Scientist: The surface this binder covers on bacterial peptide deformylase takes in the loop at the start of the enzyme's chain, a helix with exposed hydrophobic side chains, and the loops nearby. The binder is a helical miniprotein of 83 residues.

The target sequence is MAEVVLPIAQDGEGILKLIAAKVSAKEFGSLWLRQLVQAMQMTMRYHHGVGIAAPQVYVSKRIIIVASRPNPRYPNAPEMSEIVMVNPEIITKSKESILGEEGCLSVVGTRGNVLRADKLVVEYYTVKGERRQQDFTGFPARIIQHEIDHLNGILFVSYL

The starting binder is MERQIRRNRRIYEIVQRVDPEAAQDGYVVFAVQIANGVADIDEIIEEYVEDMADDEEEKRRLRRRLRRVLERVLRELEEEEQQ

Structure prediction before any mutation:
């Protein structure tokens, strides 16, 4: 059911400037976490996003979705399986950085080139609370850095 | 779909006013589901409480908090539709 599309917070709103809180042990597997993630997925897909962070839908929690795939906003995006990351942390970053174009559902009408690390090792949890550690390179790594910045109150336009 | 998005934005505004800290708890998602007729308010409240608390006093606190927010959303939306 794709009937729940949440509003997206826009640049200038205070929730986008907050440091998002970690998801606690009680919250893993809970009804609200599952429903929030489903609503984030629907919201991202409705707007043709390749990623979304919970603060963008007015929930100040450390949850992101990474979903690179070709679409009208990013026709050359490499395809990947959608990943929901709870409490994501970048463990390592490559020294090499790549300049690449970014846009944001929270900053309408603006796109720009941002330097991001090319490779990451990311530690995160699934919705059920299962720990994962995974390597990312290129556009998926760019998305992850962009979305984690949202959890720390940072918009990509601050690098322009 | 755009009418639904505007309604859901309104729901967020109500939730934020009634319980400003609710943003960390994600209550807006429940409010949107109940207001759109996708979920039953009593069932959501009881499942949430059972997920989030083991102690009866905490369960009572969570139940009161969530119900207050959700019922206020439903009331304000209903009043707006009657204008």
């Amino acid at each position: 059911m794709a009937e729940v599309v949440l509003p997206i917070a826009q640049d200038g709103e205070g929730i986008l400037k907050l440091i998002a809180a970690k998801v606690s042990a009680k919250e893993f597997g809970s009804l609200w976490l599952r429903q929030l993630v489903q609503a984030m997925q629907m919201t991202m897909r409705y707007h043709h996003g390749v990623g979304i962070a919970a603060p963008q839908v007015y929930v100040s929690k450390r949850i992101i979705i990474v979903a690179s795939r070709p679409n009208p906003r990013y026709p050359n995006a490499p395809e990947m399986s959608e990943i929901v990351m709870v409490n994501p942390e970048i463990i390592t970053k490559s020294k090499e950085s790549i300049l690449g174009e970014e846009g944001c559902l929270s900053v309408v009408g603006t796109r720009g080139n941002v330097l991001r690390a090319d490779k990451l090792v990311v530690e995160y949890y699934t919705v059920k609370g299962e720990r994962r550690q995974q390597d990312f390179t290129g556009f998926p790594a760019r998305i992850i850095q962009h979305e984690i910045d949202h959890l720390n109150g940072i918009l990509f336009v601050s690098y322009l | 779909m755009e009418r639904q998005i505007r309604r859901n934005r309104r729901i967020y505004e109500i939730v934020q006013r009634v319980d400003p800290e609710a943003a960390q708890d994600g209550y807006v998602v429940f409010a949107v589901q109940i207001a759109n007729g996708v979920a039953d308010i009593d069932e959501i409240i009881e499942e949430y409480v059972e997920d989030m608390a083991d102690d009866e006093e905490e369960k009572r606190r969570l139940r009161r908090r969530l119900r207050r927010v959700l019922e206020r959303v439903l009331r304000e939306l209903e009043e707006e539709e009657q204008q």

What is the evidence for each swap?

Colleague: All structures and binding effects here are computed, not measured. Each variant is compared with the template, the best design so far.

Scientist: What happens on changing the binder's phenylalanine 30 to methionine, in helix 3?

Colleague: Predicted stability is about the same, so Phe30 stays. Its ring rests against the target's Leu31 and Trp32, while methionine keeps only Trp32. Contacts elsewhere come and go, including a new hydrogen bond from binder Tyr12 to target Glu13, so gains may offset losses.

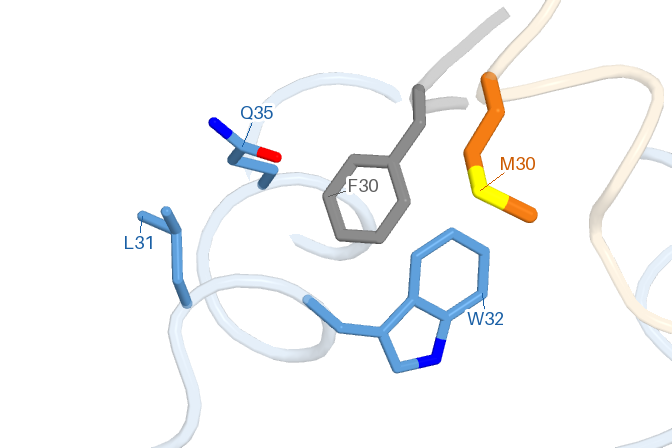
Phenylalanine 30 to methionine, with the old side chain gray, the new one orange, and target Leu31, Trp32 and Gln35 blue. The close-ups each come from a single predicted structure, whose polar contacts are dashed; the text goes by what most predictions agree on, which may be fewer bonds.

Scientist: And aspartate 51 to phenylalanine, in helix 4?

Colleague: That is predicted to destabilize the complex, and it is dropped. Both residues touch target Ser30, but only aspartate hydrogen-bonds to the backbone of target Leu31. A carboxylate suits the exposed backbone near the start of a helix, and losing it probably outweighs the contacts gained elsewhere.

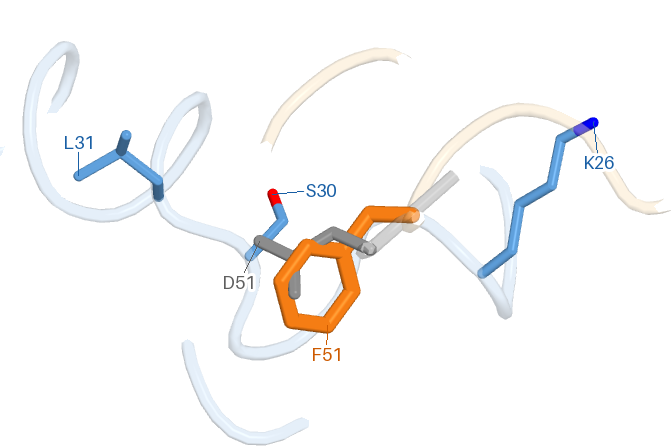
Aspartate 51 to phenylalanine, beside target Lys26, Ser30 and Leu31.

Scientist: What about tyrosine 48 to histidine, in the same helix?

Colleague: This swap is predicted to stabilize the complex, and the variant becomes the template. Either ring lies against target Trp32, but now the backbone of binder Gly26 also hydrogen-bonds to that tryptophan. Perhaps the smaller ring lets its neighbors settle. Binder Gln4 and Val32 gain contacts with target Val5 and Leu6, though both also appear in the Phe51 variant.

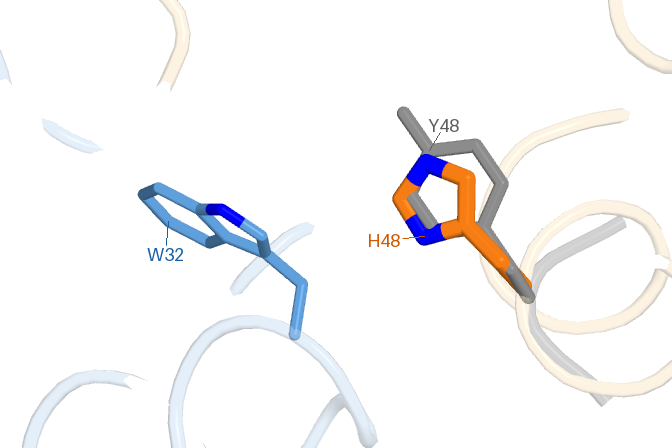
Tyrosine 48 to histidine, next to target Trp32.

Scientist: How does glutamine 4 to leucine fare, in helix 1?

Colleague: It is predicted to be neutral, leaving the template as it is. Glutamine's hydrogen bond to the target's Val5 backbone gives way to packing against target Ala2 and Glu3. Binder Asn8 and Asn36 pick up hydrogen bonds to that glutamate's backbone, which may compensate for the missing bond and some packing lost nearby.

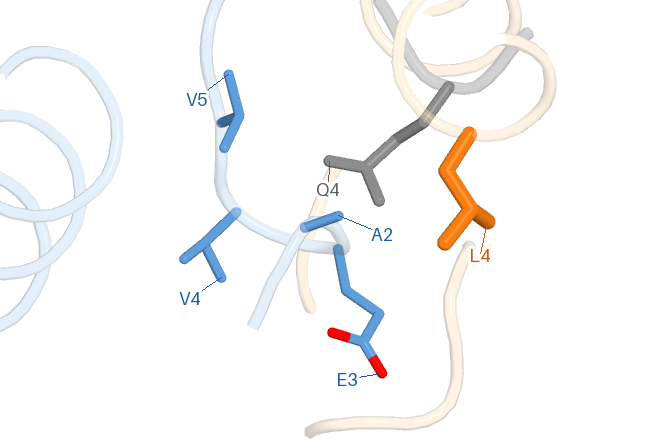
Glutamine 4 to leucine, along target Ala2, Glu3, Val4 and Val5.

Scientist: Suppose we change glutamine 24 to alanine, in helix 2.

Colleague: The prediction is a more stable complex, so Ala24 joins His48 in the template. Gln24 makes a backbone-to-backbone hydrogen bond with target Ser60, whereas alanine has no persistent target contact. The contacts don't explain the gain, although alanine's preference for helices might contribute.

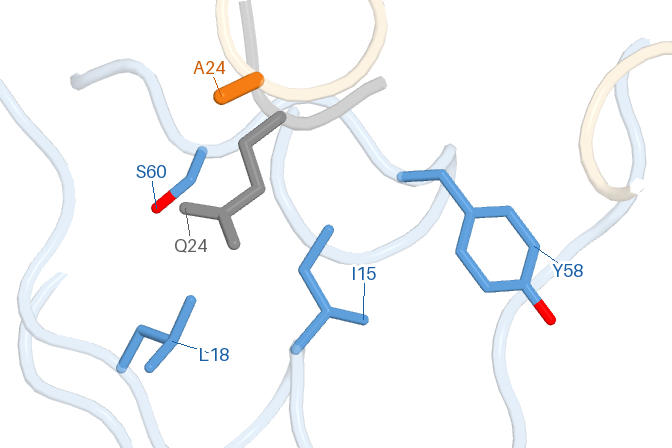
Glutamine 24 to alanine, with target Ile15, Leu18, Tyr58 and Ser60.

Scientist: What does phenylalanine 30 to isoleucine do?

Colleague: It is predicted to destabilize the complex greatly, and Phe30 is retained. Isoleucine touches target Trp32 but loses Leu31, and binder Glu47 loses its salt bridge to target Arg34, despite some new contacts elsewhere. Methionine also gives up Leu31 without a penalty, so the trouble may be isoleucine's shape, which branches close to the backbone and adapts less easily.

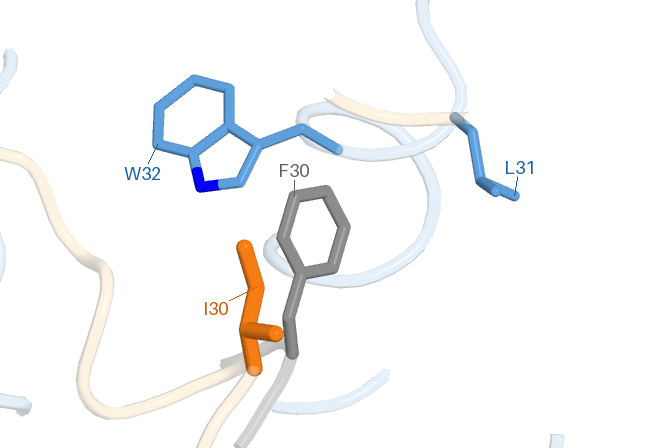
Phenylalanine 30 to isoleucine, by target Leu31 and Trp32.

Scientist: A turn along helix 3, what about glutamine 33 to leucine?

Colleague: Leucine is predicted to stabilize the complex and is carried forward. Glutamine both touches and hydrogen-bonds to target Gln35, and leucine keeps just the packing. An exposed hydrogen bond competes with water, so a nonpolar, helix-friendly side chain may be worth more here.

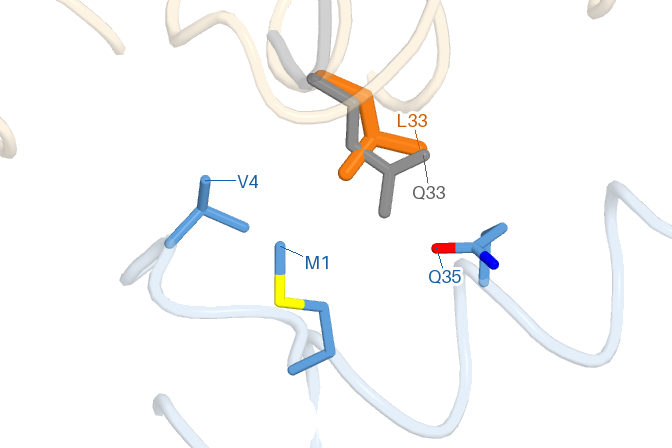
Glutamine 33 to leucine, with target Met1, Val4 and Gln35.

Scientist: And arginine 9 to lysine, in helix 1?

Colleague: The modelled complex is stabilized, and Lys9 enters the template. Both residues lean on target Pro7 and hydrogen-bond to target Tyr58. Lysine gives up arginine's salt bridge with target Glu13 but adds packing against Tyr58, suggesting that the fit to the tyrosine matters more than the charge pair.

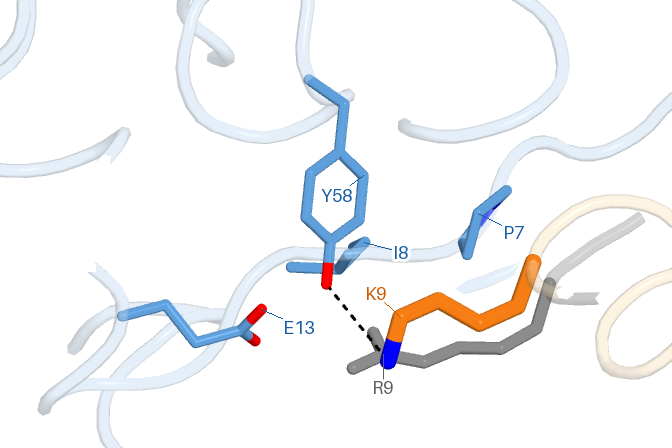
Arginine 9 to lysine, among target Pro7, Ile8, Glu13 and Tyr58.

Scientist: What comes of methionine 52 to phenylalanine, in helix 4?

Colleague: Destabilization is predicted, so Met52 remains. The ring keeps methionine's contacts with target Lys26 and Glu27 and reaches Ser30, while its backbone gains a hydrogen bond to Lys26. Those additions don't account for the result, though a rigid ring may suit this polar patch poorly.

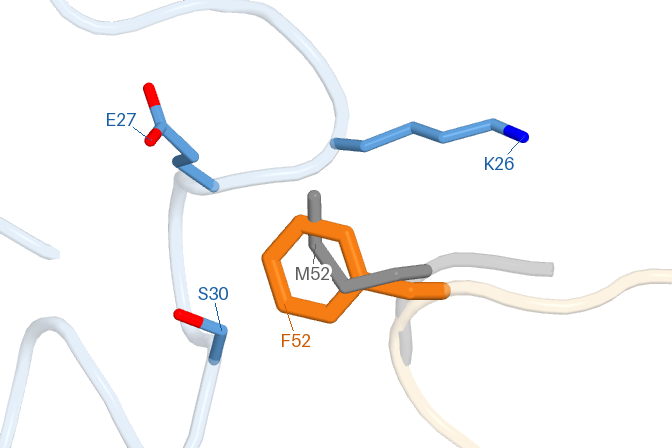
Methionine 52 to phenylalanine, near target Lys26, Glu27 and Ser30.

Scientist: How about aspartate 25 to glycine, in helix 2?

Colleague: Glycine is predicted to destabilize the complex and is not kept. Aspartate only grazes target Trp32, whereas glycine's backbone hydrogen-bonds to it. The backbone bond between binder position 24 and target Ser60 returns, and binder Val38 loses touch with target Ala2. Glycine's flexibility may cost the helix more than the new bonds repay.

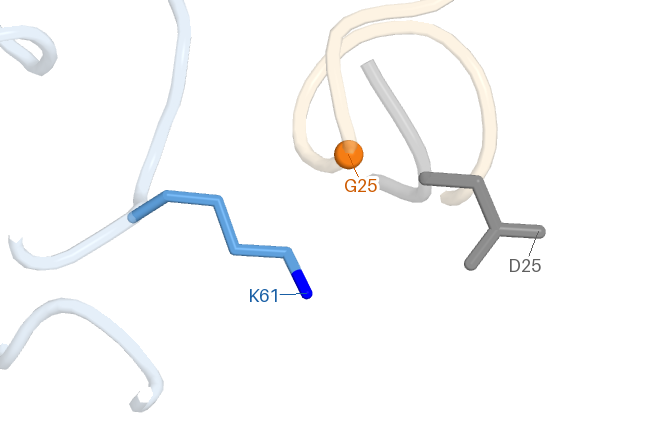
Aspartate 25 to glycine, with target Lys61.

Scientist: What if we change arginine 3 to glutamate, in helix 1?

Colleague: Predicted stability hardly moves, and the template stands. Neither residue makes lasting contact with the target, which probably explains why reversing the charge is tolerated. Binder Val38 again parts from target Ala2, here with no evident cost.

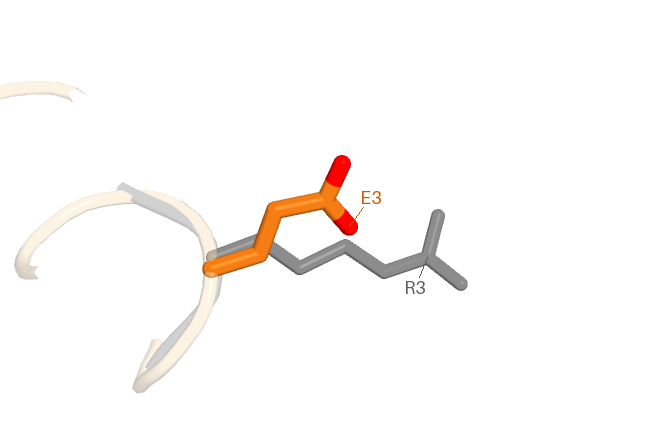
Arginine 3 to glutamate, with no target residue close enough to draw.

Scientist: And methionine 1 to proline, at the binder's tip?

Colleague: The complex is expected to be about as stable as before, so Met1 stays. Methionine touches target Val5 and Tyr46, and proline only Tyr46. New packing between binder Asn8 and target Pro7 may make up the difference.

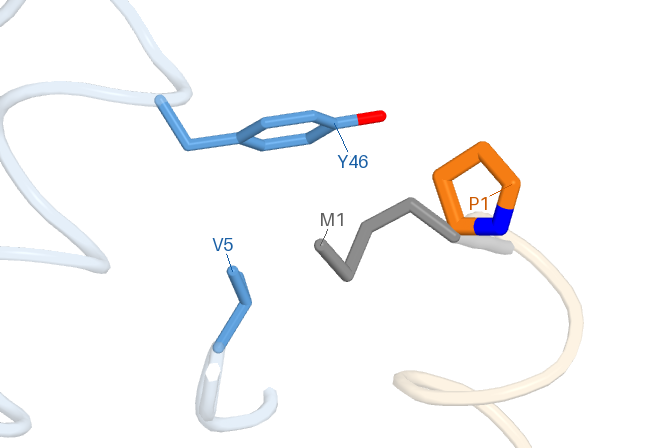
Methionine 1 to proline, beside target Val5 and Tyr46.

Scientist: What is the effect of glutamate 47 to asparagine, in helix 4?

Colleague: No real change is predicted, and the template keeps Glu47. Asparagine still sits against target Leu31 but loses the salt bridge to Arg34. That bridge seems dispensable, so its loss alone is unlikely to explain the Ile30 result.

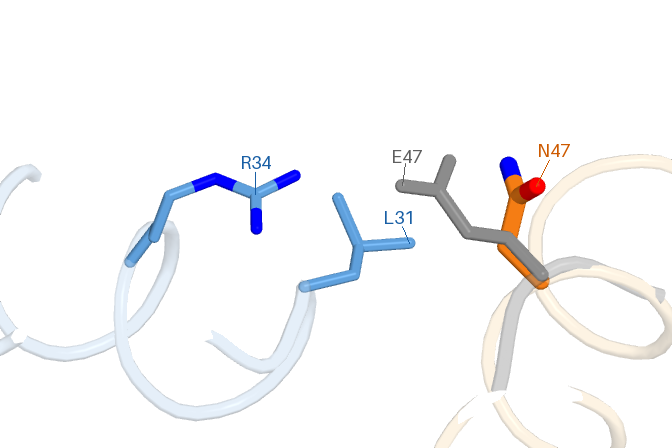
Glutamate 47 to asparagine, with target Leu31 and Arg34.

Scientist: In that helix too, how does isoleucine 44 to valine do?

Colleague: It is predicted neither to stabilize nor to destabilize the complex appreciably, so Ile44 remains. Both side chains reach target Leu31, and isoleucine's extra carbon apparently adds little.

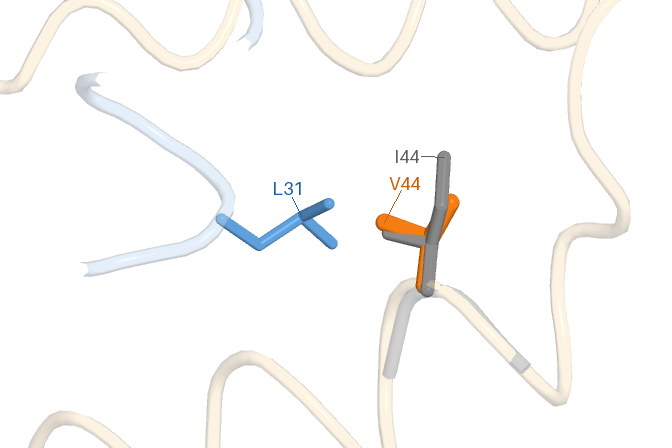
Isoleucine 44 to valine, next to target Leu31.

Scientist: What about aspartate 25 to glutamate?

Colleague: Computed stability is essentially unchanged, and Asp25 stays. Either acid merely brushes target Trp32. Alongside the glycine result, this suggests that having a side chain here matters more than its exact length.

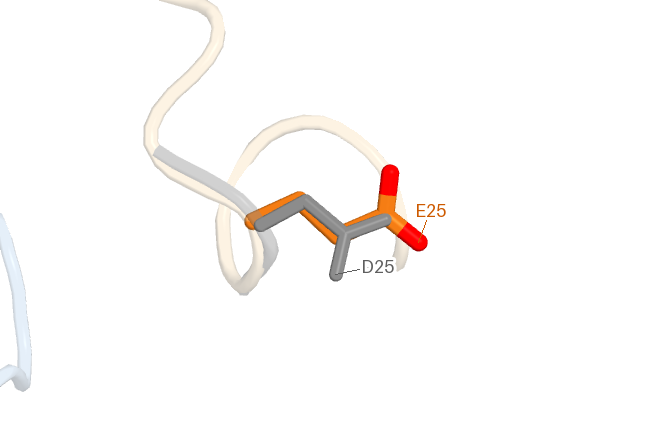
Aspartate 25 to glutamate, with no target residue near enough to show.

Scientist: Which design comes out best overall?

Colleague: The one combining tyrosine 48 to histidine, glutamine 24 to alanine, glutamine 33 to leucine and arginine 9 to lysine. Its complex is predicted to be far more stable than the starting one, and its interface is modelled with confidence.

Its sequence is MERQIRRNKRIYEIVQRVDPEAAADGYVVFAVLIANGVADIDEIIEEHVEDMADDEEEKRRLRRRLRRVLERVLRELEEEEQQ

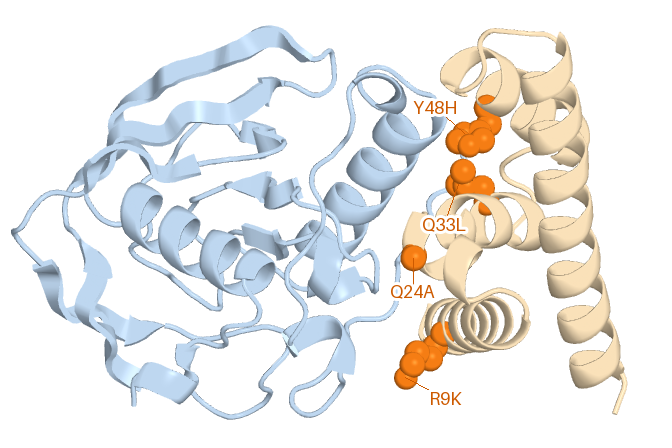
The whole final complex, with the target pale blue, the binder pale orange, and side chains that differ from the start as orange spheres.

Scientist: So what does this target want from a binder?

Colleague: The predictions favor nonpolar cover for the target helix bearing Leu31, Trp32, Gln35 and Leu36. Binder Val29, Phe30, Leu33 and Ile44 provide it, with methionine tolerated at 30 and valine at 44. Along the target's opening loop, binder Gln4 and Asn8 hydrogen-bond to the backbone while Ile5 packs, and lysine is preferred to arginine at 9, against target Pro7 and Tyr58.

They also favor a hydrogen-bond acceptor such as aspartate at binder position 51, flexible methionine at 52, and the smaller Ala24 and His48, whose benefit may be indirect since neither is among the final steady contacts. They argue against isoleucine at 30, glycine at 25 and phenylalanine at 51 or 52, and against assuming that every extra hydrogen bond or salt bridge helps.